The nanobody covers a patch made of a short helix, the loop leading into it and neighbouring strands on its target, the copper chaperone CopZ from Maribacter.

The target sequence is MGIKLFISFFFLSALSFSDISAQESTSKIVMQTPNNITHATIAIDGMACQEGCANKIGANLKEAKGVLSADISFENKNGIIVFDPTVIGLEEIEHIITNTKFNNYVYTIKSIQINKE

The starting nanobody is EVQLVESGGGLVQPGGSLRLSCTTSTSLNLLASLGWYRQAPGKQRELVASIRLLSGINYADSMKGRFTISRDNARNTVFLEMNNLTTEDTAVYYCNAGEFTVTGGEEDYWGQGTQVTVSS

Co-folded model of the target and the binder:
Amino acid sequence: MGIKLFISFFFLSALSFSDISAQESTSKIVMQTPNNITHATIAIDGMACQEGCANKIGANLKEAKGVLSADISFENKNGIIVFDPTVIGLEEIEHIITNTKFNNYVYTIKSIQINKE
Amino acid sequence: EVQLVESGGGLVQPGGSLRLSCTTSTSLNLLASLGWYRQAPGKQRELVASIRLLSGINYADSMKGRFTISRDNARNTVFLEMNNLTTEDTAVYYCNAGEFTVTGGEEDYWGQGTQVTVSS
């Protein structure tokens, strides 16, 4: 008991189409850090020494919420401040610098450079 | 990129007052400057008022005493309060913001503007 029967078959090719990659970033590509930490280099006039002027400004900045670090240099006439811009802004940083009290020195900001990540 | 959206323009009679608002897409905490400019038909864009971090508030001479610039950092909003308006104040008013760059300069950003028309 066994009879062979022919198969009629019709193939229609199912062409799978490659998925379109939409993973290309559509936002502007910038060198970014995950935390959006901001680095400011602030030129500071009016400091007379490292131990009195610069270190006092640095101490006051480090006490502010949102300031991660503050490296104030009398030799370079500047400060490098790392901060979280969602917590503290340039206006408050400027006020801390210019309102720092040490003798009768007057501190002013000459320029600001910003690197955002 | 900083995006700026102006509002509060409209039609006002001579002698009237108007308050313009500008909402920014970024925190005012990082901006070097905030300002209002205007452009009347056939004229160049001119400064009205600015707030600069390092040099304070400045007004064009003809606006002094009539216009007041201010800001609300919590709302990312800059205001221009305009009093005693005349027909010569008819213009498109633009919000401007400046950001510090890595080289120590500033990069300017502009809104699309809001129309102010002073007419009896």

All structures and binding outcomes here come from computation, with nothing measured. Numbering runs sequentially along each chain rather than following an antibody scheme. Each step mutates the current lead, the best binder so far, beginning with the starting nanobody.

The binder's Leu53, in CDR2, rests against Leu90 and Glu91 of the target helix. If we change leucine 53 to glutamine, is the binder predicted to hold on any differently? Yes, it loses much of its hold. No reliable pose emerges, but a polar amide probably makes a poor cover for the target's Leu90.

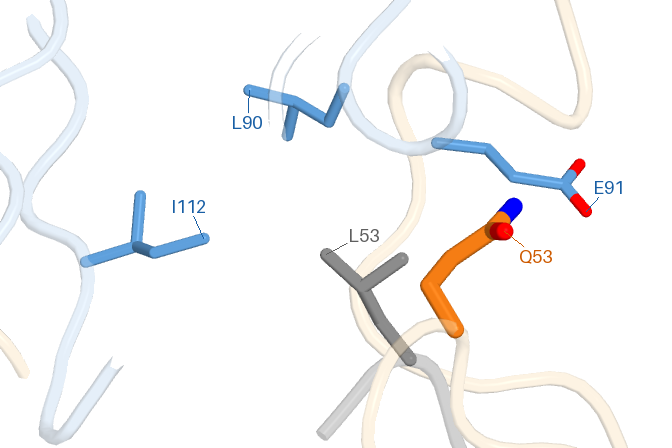
Leucine 53 (old side chain, gray) to glutamine (new, orange), overlaid on the earlier pose beside target Leu90, Glu91 and Ile112 (blue). The close-ups each come from a single predicted structure, whose polar contacts are dashed; the discussion ignores those that don't recur across predictions.

In CDR3, Val102 contacts the target's Asn115. What does valine 102 to tyrosine do to predicted affinity? Nothing meaningful, so valine stays. The tyrosine only grazes target Gln113, Ile114 and Asn115, suggesting that little of its ring is buried.

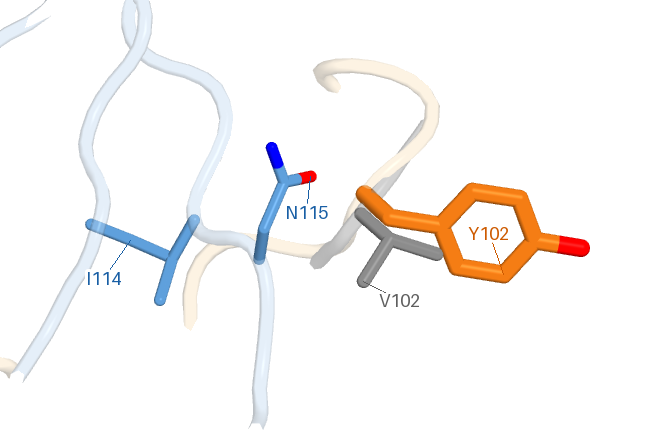
Valine 102 to tyrosine, beside target Ile114 and Asn115.

The binder's Phe100, also in CDR3, lies against target Leu90, Ile112 and Ile114. Does phenylalanine 100 to tyrosine raise predicted binding? It doesn't; binding is flat, and phenylalanine stays. Tyrosine meets the same hydrophobic residues, so the ring seems to do the work while the hydroxyl adds little.

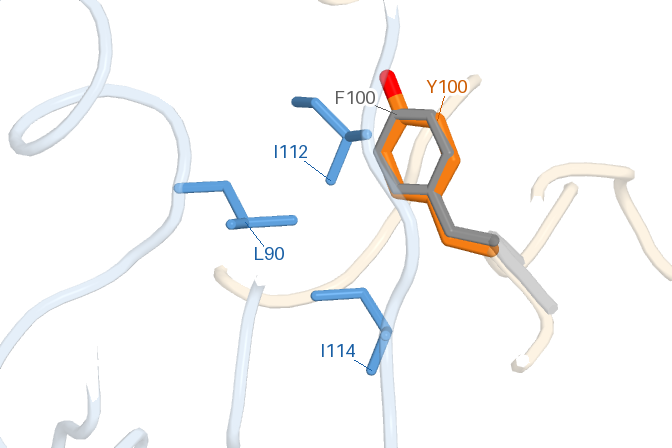
Phenylalanine 100 to tyrosine, with target Leu90, Ile112 and Ile114.

Ser27, in CDR1, just brushes the target's Pro85. If we mutate serine 27 to aspartate, does the modelled hold change? Yes, it weakens. The variant cannot be placed with confidence, though a charge may be costly beside the nonpolar proline ring.

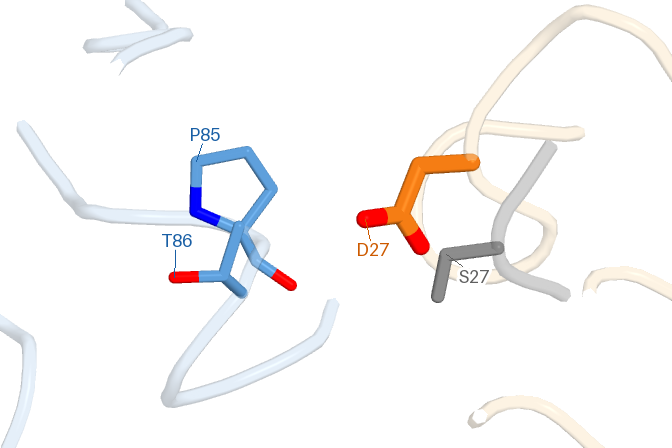
Serine 27 to aspartate, near target Pro85 and Thr86.

Gly104, in CDR3, makes glancing contact with target Ile112 and Gln113. What does glycine 104 to isoleucine do to computed affinity? It lowers it sharply, leaving no dependable pose. A bulky, branched side chain may crowd the target strand or restrict a bend that glycine allows.

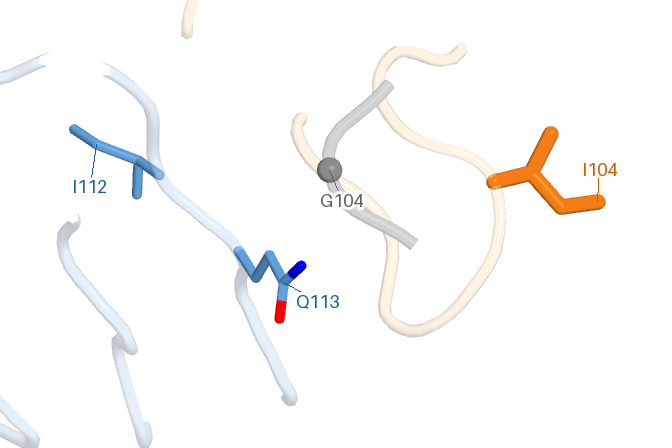
Glycine 104 to isoleucine, overlaid on the earlier pose beside target Ile112 and Gln113.

Does phenylalanine 100 to isoleucine, replacing the ring that covers target Leu90, Ile112 and Ile114, raise predicted binding? It doesn't; it lowers it. The new contacts are uncertain, but isoleucine may be too small to span that cluster.

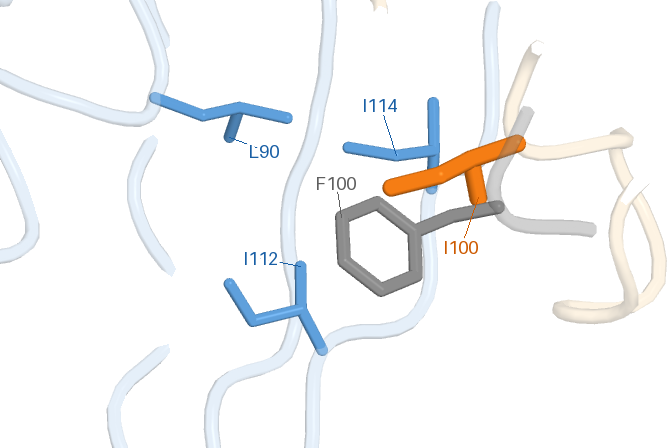
Phenylalanine 100 to isoleucine, with target Leu90, Ile112 and Ile114.

If we instead change phenylalanine 100 to leucine, facing the same target cluster, is the hold expected to differ? Yes, it is far weaker, and the pose is unresolved. Since tyrosine is tolerated and both aliphatic replacements lose ground, the site appears to need a broad aromatic face.

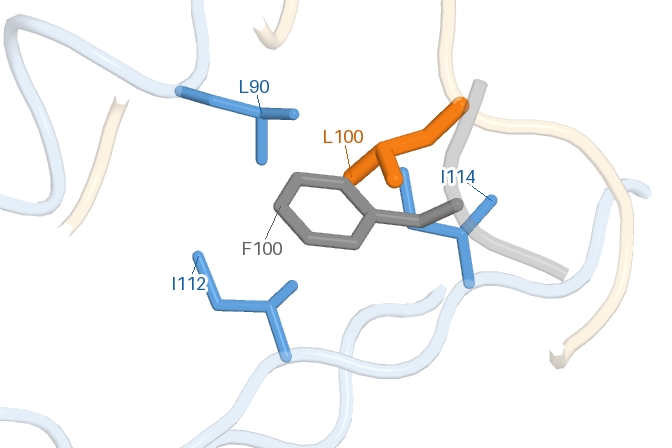
Phenylalanine 100 to leucine, with target Leu90, Ile112 and Ile114.

What does glycine 104 to phenylalanine, where the binder skims target Ile112 and Gln113, do to predicted affinity? It lowers it greatly. There is no trustworthy pose to inspect, but as with isoleucine, hydrophobic bulk seems hard to accommodate here.

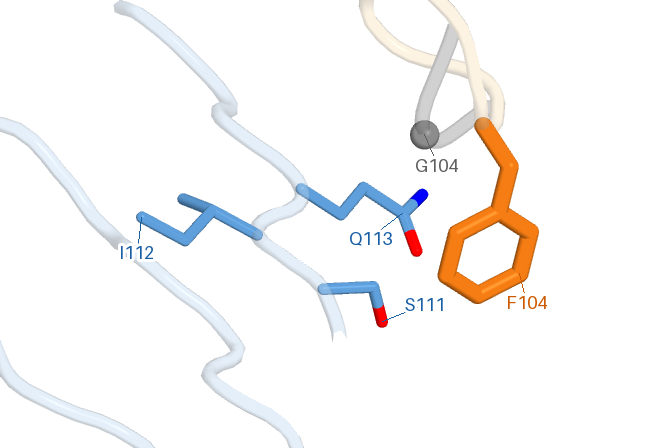
Glycine 104 to phenylalanine, beside target Ser111, Ile112 and Gln113.

Thr101, in CDR3, forms a backbone-to-backbone hydrogen bond with the target's Ile114. Does threonine 101 to valine raise computed binding? It doesn't; it lowers it, and the binder's placement becomes uncertain. Valine has the same backbone groups, so that bond does not explain the loss; the missing side-chain hydroxyl may help shape the loop.

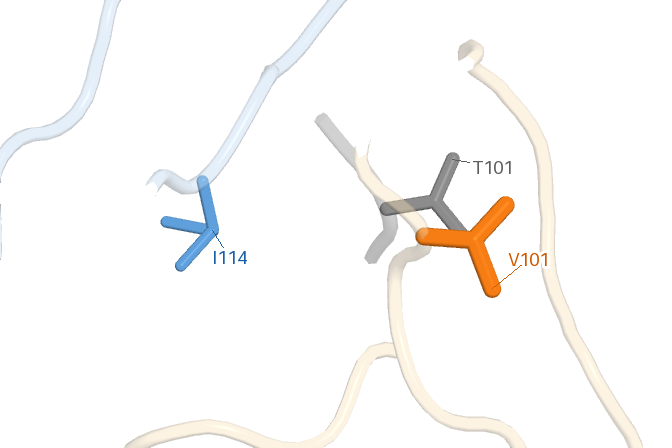
Threonine 101 to valine, beside target Ile114.

The binder's Ser27 still scarcely reaches the target's Pro85. If we change serine 27 to phenylalanine, is the binder predicted to hold on differently? Yes, it holds on better, and this variant becomes the current lead. The ring settles against target Asn36, Pro85 and Thr86, probably burying surface that serine leaves open. That apparently outweighs losing the binder's Leu54 contact with target Ile109 and its Thr101 backbone bond to target Ile114.

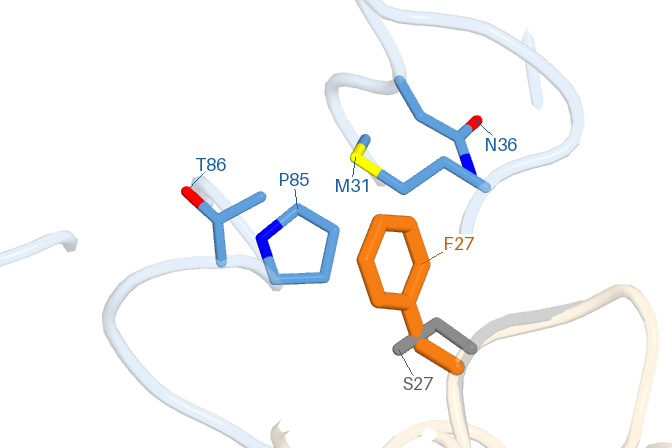
Serine 27 to phenylalanine, with the old binder overlaid on the new pose near target Met31, Asn36, Pro85 and Thr86.

With Phe27 in place, the binder's Val102 only skims target Gln113, Ile114 and Asn115. What does valine 102 to tyrosine do to modelled affinity now? Affinity holds steady, and valine is kept. Tyrosine makes the same faint contacts, which again suggests a side chain at the rim of the interface.

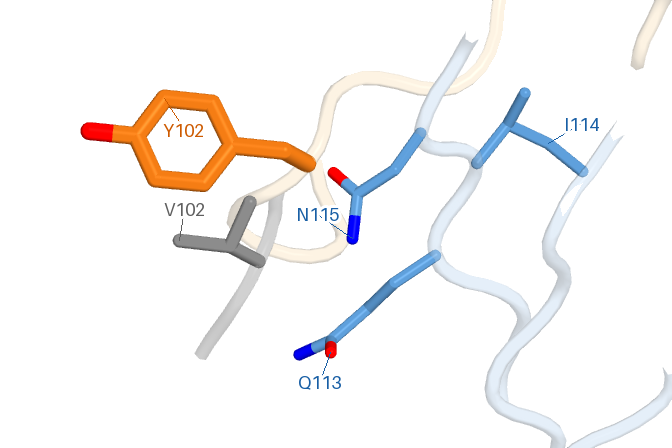
Valine 102 to tyrosine, beside target Gln113, Ile114 and Asn115.

The binder's Gly104 remains in light contact with target Ile112 and Gln113. Does glycine 104 to aspartate raise predicted binding? It doesn't; binding is flat, so glycine stays. Aspartate hydrogen-bonds to target Gln113, and the binder's Thr101 regains its backbone bond to target Ile114. These bonds may merely repay the cost of displacing water.

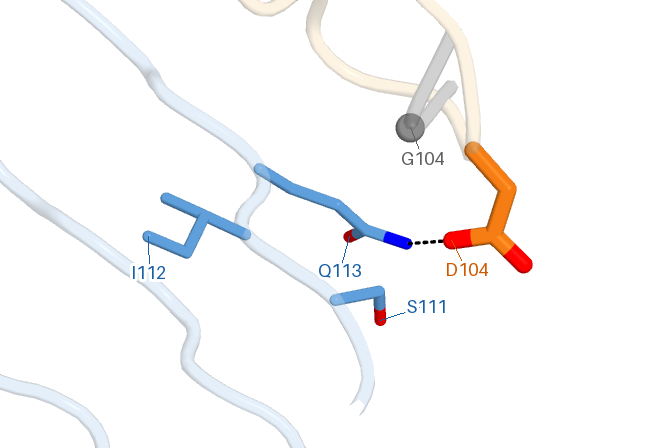
Glycine 104 to aspartate, beside target Ser111, Ile112 and Gln113.

If we mutate leucine 53 to histidine, where the binder leans on target Leu90 and Glu91, does the computed hold change? Yes, it falls steeply, and no convincing pose is found. Like glutamine, histidine brings polarity and a different shape to a spot that seems to suit leucine.

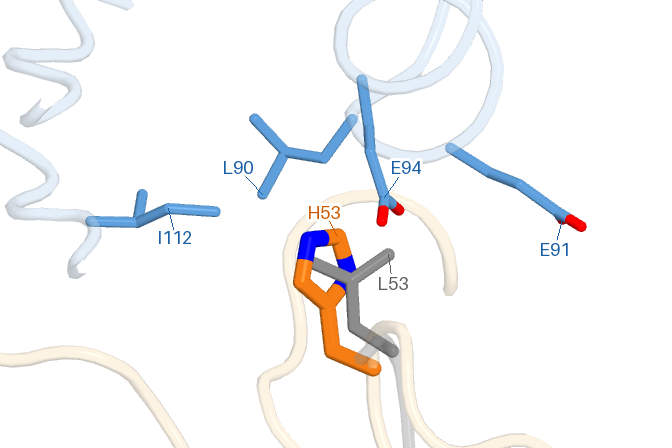
Leucine 53 to histidine, overlaid on the earlier pose beside target Leu90, Glu91, Glu94 and Ile112.

Next along CDR2, Leu54 now rests on the target's Glu94. What does leucine 54 to asparagine do to expected affinity? It lowers it severely, and the new contacts cannot be assigned. Leucine may lie along the carbon stem of the glutamate, a role that a shorter, polar side chain would fill poorly.

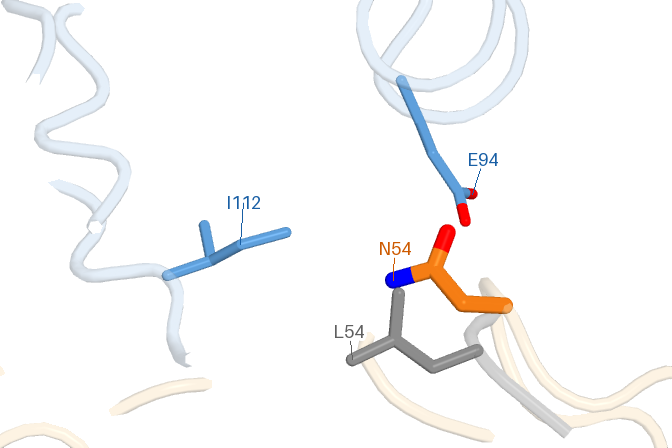
Leucine 54 to asparagine, overlaid on the earlier pose beside target Glu94 and Ile112.

Leu30, in CDR1, sits against target Thr38, Phe83 and Pro85. Does leucine 30 to methionine raise predicted binding? It does, by a wide margin, and Met30 joins Phe27 in the current lead. Methionine keeps target Phe83 and Pro85 and trades Thr38 for Gly89 and Leu90, its flexible, unbranched chain plausibly reaching further toward the helix.

Elsewhere, the binder's Glu1 and Ser25 gain backbone hydrogen bonds with target Gln32, and its Phe27 picks up target Pro34. The binder's Asn29 gives up a hydrogen bond to the backbone of target Pro85 and its contact with target Gly89. The benefit may therefore reflect a wider resettling of CDR1.

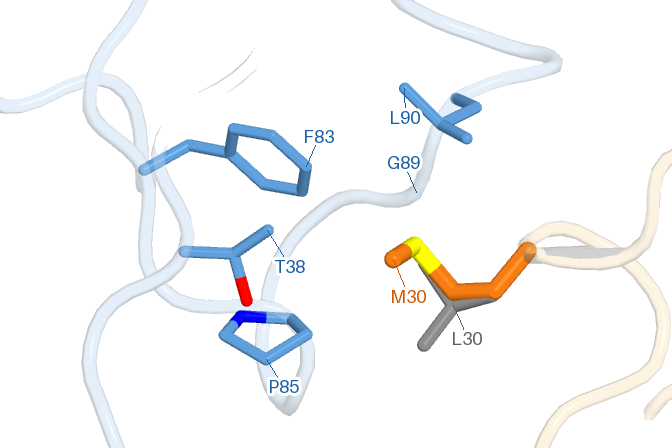
Leucine 30 to methionine, with the old binder overlaid on the new pose near target Thr38, Phe83, Pro85, Gly89 and Leu90.

The binder's Phe27 now nestles among target Met31, Pro34, Pro85 and Thr86. If we change phenylalanine 27 to valine, is the predicted hold any different? Yes, it is much weaker. Valine finds no lasting contact, and the backbone bonds from binder Glu1 and Ser25 to target Gln32 disappear. Though hydrophobic, valine is probably too short to bridge these target loops.

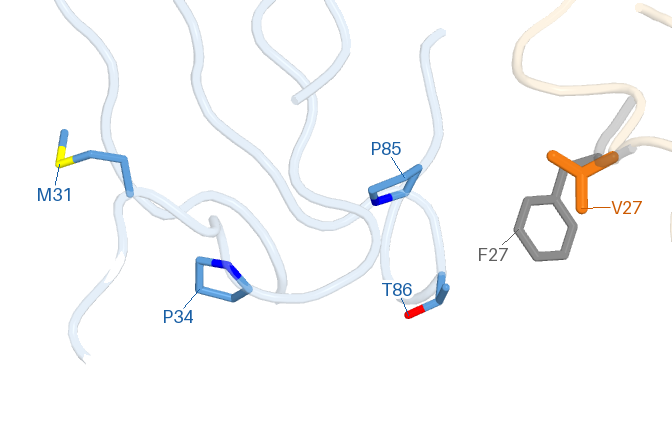
Phenylalanine 27 to valine, with target Met31, Pro34, Pro85 and Thr86.

In the current lead, Leu53 touches target Leu90, Glu91 and Glu94. What does leucine 53 to tyrosine do to computed affinity? It lowers it drastically, with no reliable pose. Glutamine, histidine and tyrosine all fare badly here, which suggests a snug site for an aliphatic side chain.

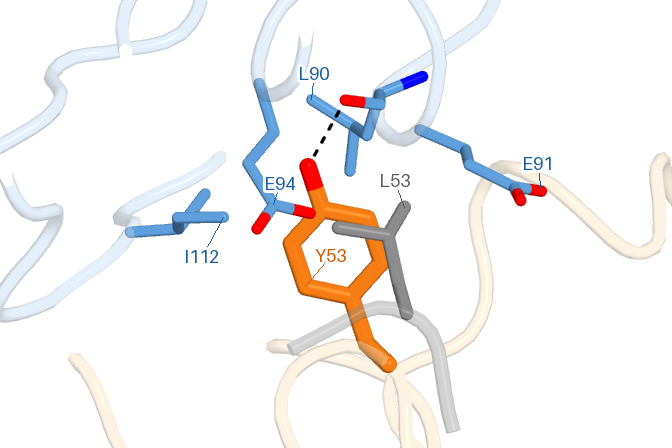
Leucine 53 to tyrosine, with target Leu90, Glu91, Glu94 and Ile112.

Does glycine 104 to serine, where the binder grazes target Ile112 and Gln113, raise modelled binding? It doesn't; binding is flat, and glycine is kept. Serine only brushes target Gln113, and the binder's Glu1 loses its bond to target Gln32 without evident cost. Position 104 seems to accept small polar residues more readily than bulky hydrophobic ones, although these are tested in different leads.

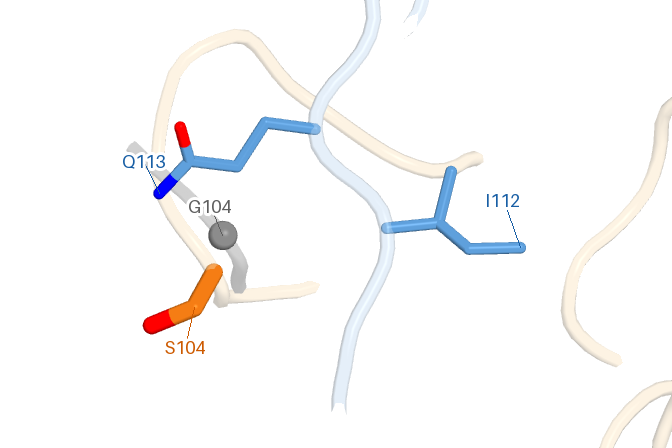
Glycine 104 to serine, beside target Ile112 and Gln113.

The best design overall carries serine 27 to phenylalanine and leucine 30 to methionine. It is predicted to bind far better than the start, with a confidently modelled interface.

Its sequence is EVQLVESGGGLVQPGGSLRLSCTTSTFLNMLASLGWYRQAPGKQRELVASIRLLSGINYADSMKGRFTISRDNARNTVFLEMNNLTTEDTAVYYCNAGEFTVTGGEEDYWGQGTQVTVSS

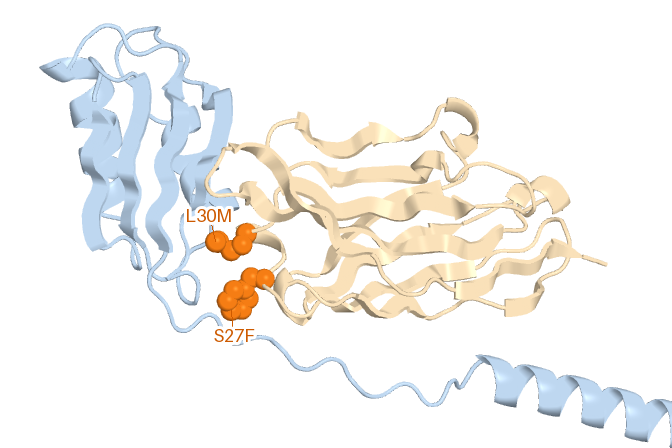
The final complex, with the target pale blue, the binder pale orange and the binder's Phe27 and Met30 side chains as orange spheres.

On this target, the predictions favor well-fitted hydrophobic side chains. In CDR1, that means a large aromatic at 27 to bridge target Pro34 and Pro85, and a flexible methionine at 30 to reach from target Phe83 to Leu90. In CDR2, it means leucine at 53 against the helix and at 54 against target Ile109. In CDR3, it means an aromatic ring at 100 over target Leu90, Ile112 and Ile114.

Polar contacts surround this core in the final model. Backbone hydrogen bonds join binder Ser25 to target Gln32, binder Asn29 to target Leu90 and Glu91, and binder Thr101 and Val102 to target Ile114. The binder's Arg71 and Glu99 form salt bridges with target Glu91 and Lys116 respectively, though no step tests them.

The predictions offer no reward for tyrosine at binder position 102 or small polar residues at 104. They favor keeping threonine at 101 and avoiding aspartate or valine at 27, polar or aromatic replacements at 53, asparagine at 54, aliphatic residues at 100 and hydrophobic bulk at 104.